Biochemist: The target is the archaeal transcription factor Pcc1: MRNNMNKTILLTINIPFKDKKEMHNAFLALQPELNFKGRAKISLKENNESSSLTIYIEAKDLASLHAAVGSQLRALKVITGVQNFSED

The starting minibinder is: SAVLIIPIPLDLDDDGDDIADSSKVIVEAEDDGDTLKVEVTVTPSVDDDGNEIFEINITIPIKGDDSSRELTITLEENGDDTLSIKVTLN

Here is the predicted structure of the unmutated complex.
Amino acid sequence: MRNNMNKTILLTINIPFKDKKEMHNAFLALQPELNFKGRAKISLKENNESSSLTIYIEAKDLASLHAAVGSQLRALKVITGVQNFSED
Amino acid sequence: SAVLIIPIPLDLDDDGDDIADSSKVIVEAEDDGDTLKVEVTVTPSVDDDGNEIFEINITIPIKGDDSSRELTITLEENGDDTLSIKVTLN
């Protein structure tokens, strides 16, 4: 009875950046995506010493986890793509 | 591009109530002569209510601001209580 999806997944994704400026740009740009409407909980932390961003996702079902991960990574791709095109 | 598939069992040991040890999975792939490594740490546990907790830590081997590469992470549940984490680096 207790073995159906009674699993909690705490996913931590550590992403290094070139420098603190690029890390902080990503951190700020991902803030609106933390208003994710699914059942997953998302938070971000910066590590200034390593210029890395840590994404924390807590989910109790796989679909919620997958949607939250996809949301964050799609947003990150848009941020990096815009920076490359807008520097003209 | 590099595709890494990381199978993670979402099952505790056979007795069901033991605290399982953490495991480390290192998956390698080659992309245009470069070797890319993704290190994944999985730490299973059980809370007081019997809920299983799986802590999964993934470290990305390329810079997040690297516009020449695209990071994709997808997750699939297999029929054997195994989670597959697919990491794609384009």

Structural biologist: Every structure and outcome we discuss is a computational prediction, not a measurement.

Biochemist: What happens with F54L and L75K, in the binder's fourth and fifth strands?

Structural biologist: The modelled interface improves, and this mutant becomes the parent sequence. Leu54 gives up the phenylalanine's contact with target Lys7 but keeps the backbone pairing with target Thr8 and Leu10. Lys75 loses target Leu65, stays against His66 and Val69, and adds a hydrogen bond to His66, plausibly because lysine combines a greasy stem with a polar tip. The binder also repositions, bringing its own Leu10 from target Lys7 onto Leu62 and Leu65. Neither mutation can be credited alone.

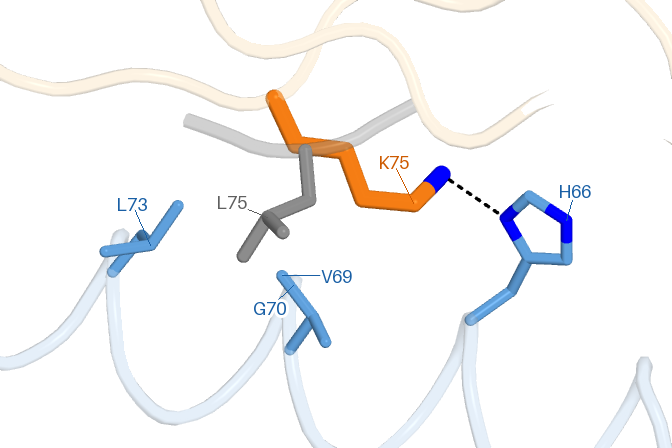
L75K near target His66 and Val69, with the old binder overlaid on the new pose, the old side chain gray, the new one orange and target residues blue. Each close-up shows one of several predicted models, with close polar atoms joined by dashes; a bond that most other predictions lack is treated as absent in the text.

Biochemist: And E52K with E55Y, both in strand four?

Structural biologist: The pair is predicted to be neutral, so the parent sequence stays. Lys52 forfeits the glutamate's salt bridge to target Lys7, but its backbone pairs with target Asn6 and Thr8. Tyr55 rests against target Leu10, as Glu55 does. The salt bridge therefore looks dispensable.

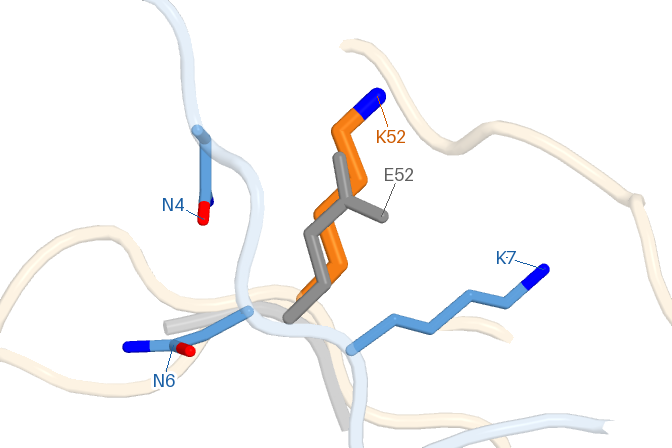
E52K beside target Asn4, Asn6 and Lys7.

Biochemist: What about P44V in strand three and T59N in strand four?

Structural biologist: The modelled interface improves, and both mutations join the parent sequence. Thr59 only grazes target Asn14, whereas Asn59 hydrogen-bonds to it, amide to amide. Position 44 makes no lasting target contact either way, though valine generally suits a strand better than proline. Either change could be responsible.

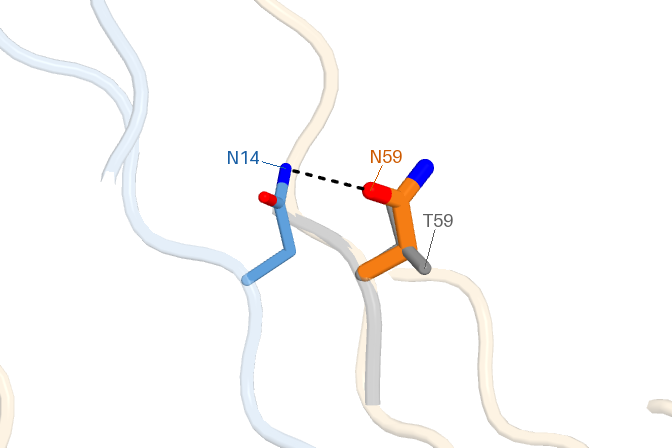
T59N beside target Asn14.

Biochemist: How does D14K, in a loop, fare with K75F?

Structural biologist: The modelled interface deteriorates sharply. Position 14 stays clear of the target. Phe75 keeps target Val69 and reaches Leu11 and Leu65, but cannot make the lysine's hydrogen bond to His66. The binder shifts, and its Leu10 loses target Lys7, Leu62 and Leu65.

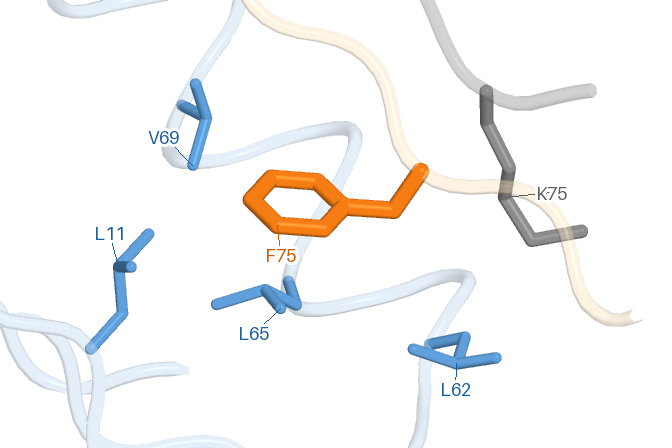
K75F, overlaid in the new pose, with target Leu11, Leu62, Leu65 and Val69.

Biochemist: Suppose K75F comes with S22T, in strand two?

Structural biologist: That is predicted to be strongly deleterious too. Neither serine nor threonine at 22 engages the target. Phe75 again trades target His66 for Leu11 and Leu65, and binder Leu10 is again dislodged. A new salt bridge between binder Glu70 and target Lys77 does not compensate.

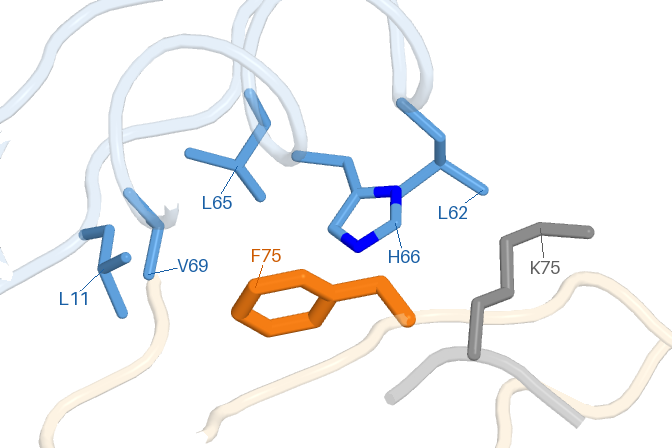
K75F, overlaid in the new pose, with target Leu65, His66 and Val69.

Biochemist: And K75F with I5T, in strand one?

Structural biologist: Once more, the modelled interface deteriorates greatly. Position 5 is off the interface, and the same rearrangement appears. With such different partners giving the same result, Phe75 is the likely cause. I infer that its ring claims target Leu65 at the expense of binder Leu10, so a more hydrophobic residue need not make a better interface.

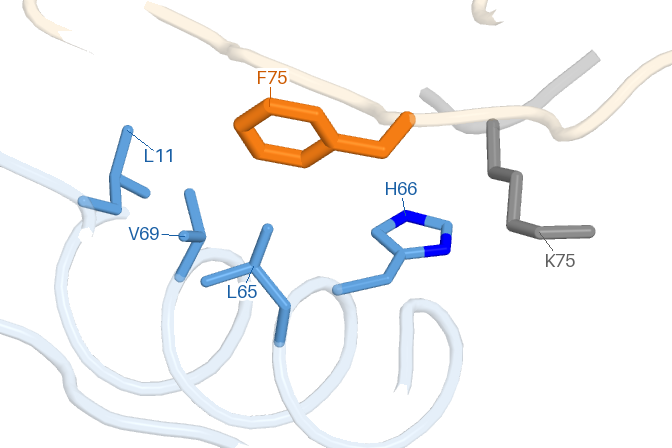
K75F, overlaid in the new pose, with target Leu11, Leu65, His66 and Val69.

Biochemist: What do E55Y and I60V do to strand four?

Structural biologist: They are predicted to be highly deleterious. Tyr55 keeps its place against target Leu10. Val60 retains backbone pairing with target Asn14 but, a carbon shorter than isoleucine, no longer reaches Pro16. Binder Glu70 also loses its hydrogen bond to target Asn84. Since E55Y appeared in a neutral mutant, I60V is the likelier culprit.

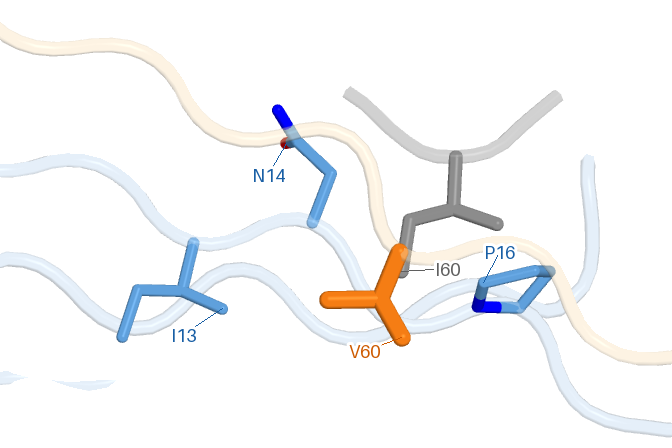
I60V beside target Ile13, Asn14 and Pro16.

Biochemist: How about L10F, in a loop, with N51T in strand four?

Structural biologist: The modelled interface deteriorates markedly. Phe10 keeps the backbone hydrogen bond to target Lys7, but lies against Lys7 and Ile9, abandoning the leucine's contacts with Leu62 and Leu65. The ring may fit that helical patch poorly. Thr51 stays by target Asn6 and adds Lys7, while binder Lys75 and Asp80 lose their hydrogen bonds to target His66.

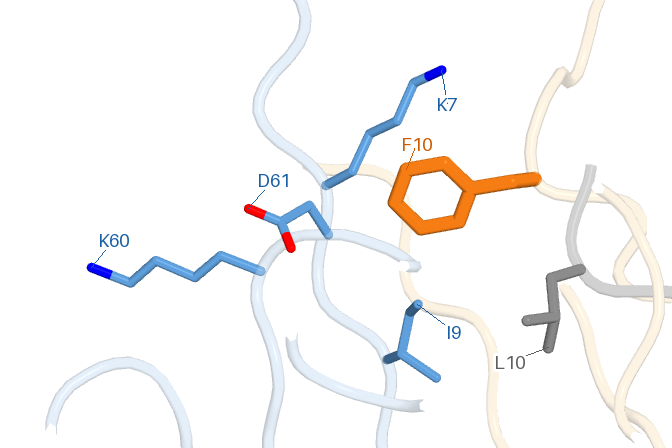
L10F, overlaid in the new pose, with target Lys7, Ile9, Lys60 and Asp61.

Biochemist: And L71F with K75Y, both in strand five?

Structural biologist: The prediction is strongly deleterious. Leu71 touches target Pro16, whereas Phe71 finds no stable partner. Tyr75 lies against target Leu65, His66 and Val69, with a backbone hydrogen bond to His66, yet binder Leu10 loses Leu65. That echoes Phe75, although the change at 71 may matter too.

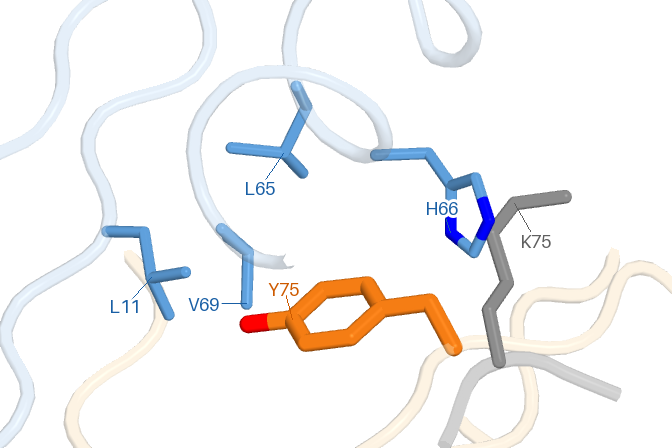
K75Y, overlaid in the new pose, with target Leu11, Leu65, His66 and Val69.

Biochemist: What comes of E52L together with T74K, in strand five?

Structural biologist: The modelled interface deteriorates severely. Leu52 keeps backbone pairing with target Thr8 but loses Asn6. Thr74 sits against target Lys77, while Lys74 leaves it and merely brushes His66, perhaps through charge repulsion. The binder moves, and its Leu10 loses the hydrogen bond to target Lys7.

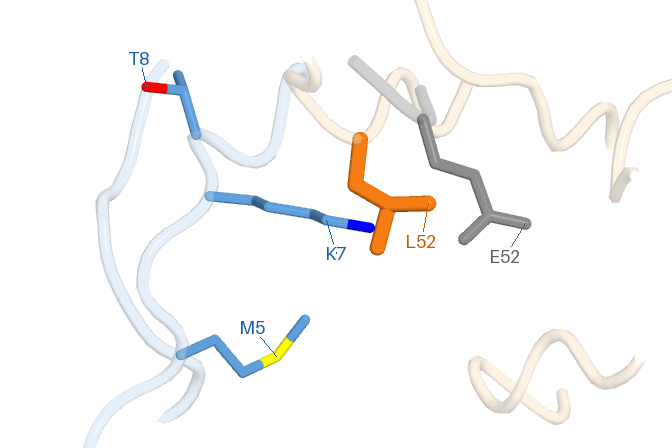
E52L, overlaid in the new pose, with target Met5, Lys7 and Thr8.

Biochemist: What if L10F is paired with E52S?

Structural biologist: It is predicted to be highly deleterious. Ser52 preserves the backbone pairing with target Asn6 and Thr8. Phe10 holds target Leu62 this time but still misses Leu65, and binder Asp80 lets go of target His66. Both Phe10 mutants lose Leu65, which suggests that this contact matters.

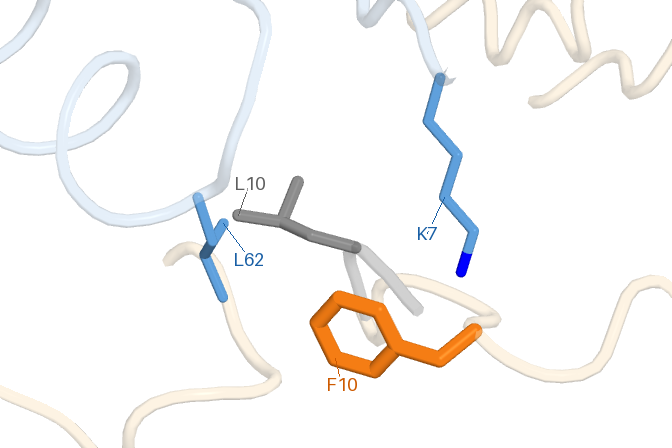
L10F, overlaid in the new pose, with target Lys7 and Leu62.

Biochemist: How are I73L and I85V, in strands five and six?

Structural biologist: The modelled interface deteriorates drastically, and the binder can no longer be placed reliably. In the parent sequence, Ile73 nestles against target Ile15 and Leu73, and Ile85 skims target Val69 and Leu73. Isoleucine's exact shape may matter to the interface or the binder's fold, but there are no trustworthy new contacts to judge by.

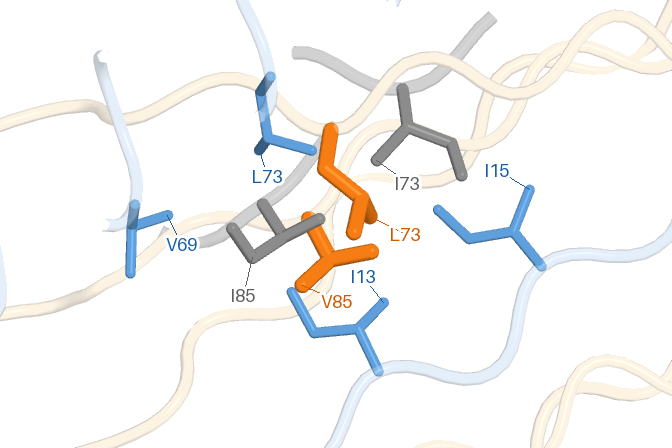
I73L and I85V, superimposed on the parent sequence's pose, near target Ile13, Ile15, Val69 and Leu73.

Biochemist: And I58V in strand four, with I62H in the following loop?

Structural biologist: These are predicted to be strongly deleterious. Val58 keeps target Ile13 and the backbone pairing with Thr12 and Asn14, but falls short of Leu11. Ile62 contacts target Pro16 and Ser50, whereas His62 only grazes Pro16 and Phe17. Both changes thin the hydrophobic packing, which probably explains the loss.

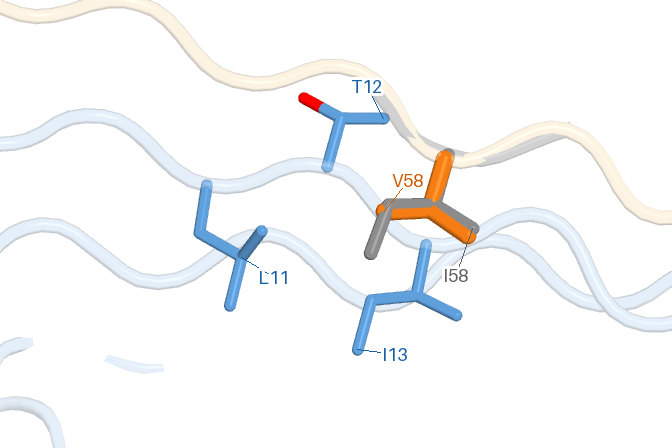
I58V beside target Leu11, Thr12 and Ile13.

Biochemist: What about I62R with T82H, in strand six?

Structural biologist: The modelled interface is essentially unchanged, so neither is adopted. Arg62 loses target Ser50 but keeps Pro16 and hydrogen-bonds to the backbone of Phe17. His82 makes a backbone hydrogen bond to target His66, which Thr82 hardly reaches. Position 62 may tolerate a polar residue whose stem still covers the proline.

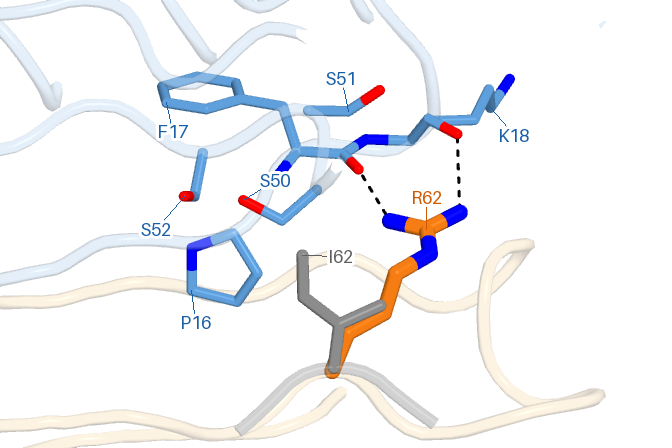
I62R near target Pro16, Phe17 and Ser50.

Biochemist: How does L54N do with E70D, in a loop?

Structural biologist: That mutant is predicted to be deleterious. Asn54 retains its backbone pairing and target Ile9 but loses Lys7. Glu70 touches target Thr80 and hydrogen-bonds to Asn84; the shorter Asp70 leaves both and forms a salt bridge with target Lys18. Apparently that does not repay the losses.

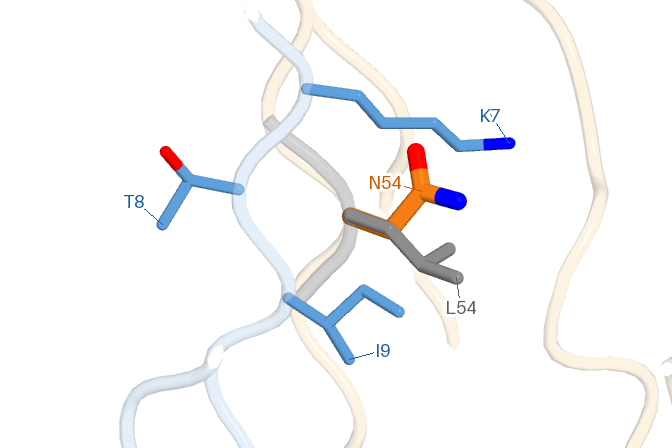
L54N beside target Lys7, Thr8 and Ile9.

Biochemist: And L71I with K75Q?

Structural biologist: The modelled interface deteriorates. Ile71 has only a glancing contact with target Pro16, where leucine fits closely. Gln75 keeps target Val69 but hydrogen-bonds to the backbone of Gly70 in place of His66. The decline is milder than with aromatics at 75, perhaps because binder Leu10 keeps its contacts.

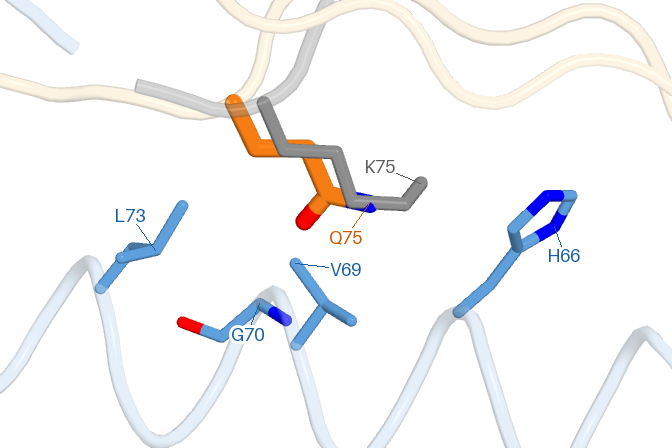
K75Q near target His66, Val69, Gly70 and Leu73.

Biochemist: What is the result of L10A with N51K?

Structural biologist: It is predicted to be severely deleterious. Ala10 retains the backbone hydrogen bond to target Lys7 but is too small to reach Leu62 and Leu65. Lys51 stays by target Asn6 and adds a hydrogen bond to Thr8, and binder Ile8 picks up target Leu62, but neither seems to replace the leucine.

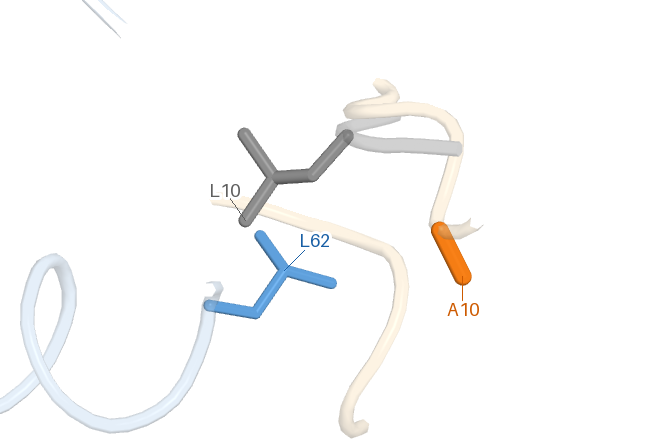
L10A, overlaid in the new pose, with target Leu62.

Biochemist: How about the loop mutations G16D and D81G?

Structural biologist: The modelled interface deteriorates so far that no dependable arrangement emerges. In the parent sequence, Gly16 is off the interface and Asp81 only skims target Leu62, so contacts do not explain this. Removing one glycine and introducing another might disturb the binder's loops.

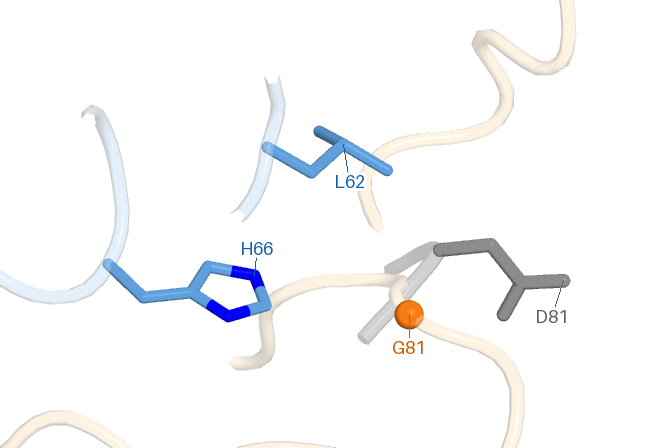
D81G near target Leu62 and His66.

Biochemist: And L10I with E52M?

Structural biologist: A strongly deleterious effect is predicted. Met52 keeps the backbone pairing with target Asn6 and Thr8. Ile10 loses the hydrogen bond to target Lys7 and the contact with Leu65, and only brushes Lys7, Ile9 and Leu62. Leucine's shape seems to count, beyond its size and hydrophobicity.

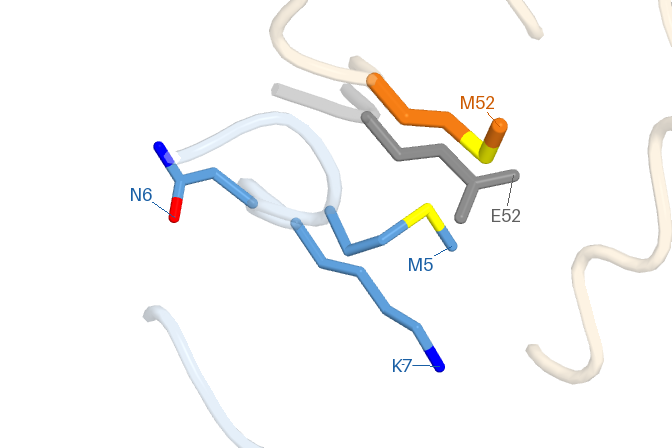
E52M beside target Met5, Asn6 and Lys7.

Biochemist: Which design is best overall?

Structural biologist: The parent sequence carrying P44V, F54L, T59N and L75K. Its modelled interface is confidently placed and greatly improved over the start: SAVLIIPIPLDLDDDGDDIADSSKVIVEAEDDGDTLKVEVTVTVSVDDDGNEILEININIPIKGDDSSRELTITKEENGDDTLSIKVTLN

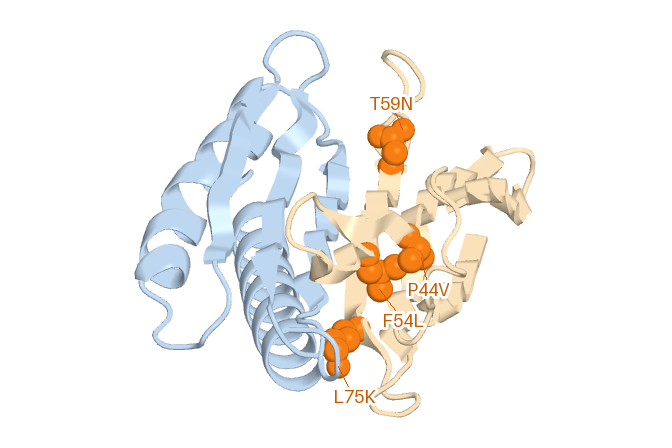
The final complex, with the target pale blue, the binder pale orange and side chains that differ from the start as orange spheres.

Biochemist: So what does this target want from a binder?

Structural biologist: The predictions favor a strand, binder residues 52 to 60, whose backbone pairs with the target from Asn6 to Asn14. Along it they favor Leu54 against target Lys7 and Ile9, Ile58 against Leu11 and Ile13, Asn59 bonding to Asn14, and Ile60 against Pro16, which binder Leu71 and Ile62 also cover.

Against the target's helices, they favor binder Leu10 on Leu62 and Leu65, Ile73 on Leu73, Glu70 reaching Asn84, and Lys75 lying along Val69 while bonding to His66.

They disfavor aromatics at 75, every tested replacement for Leu10, and shortening Ile58 or Ile60, while extra salt bridges appear to offer little. Because the mutations come in pairs, these preferences are inferences, best supported at positions 10 and 75.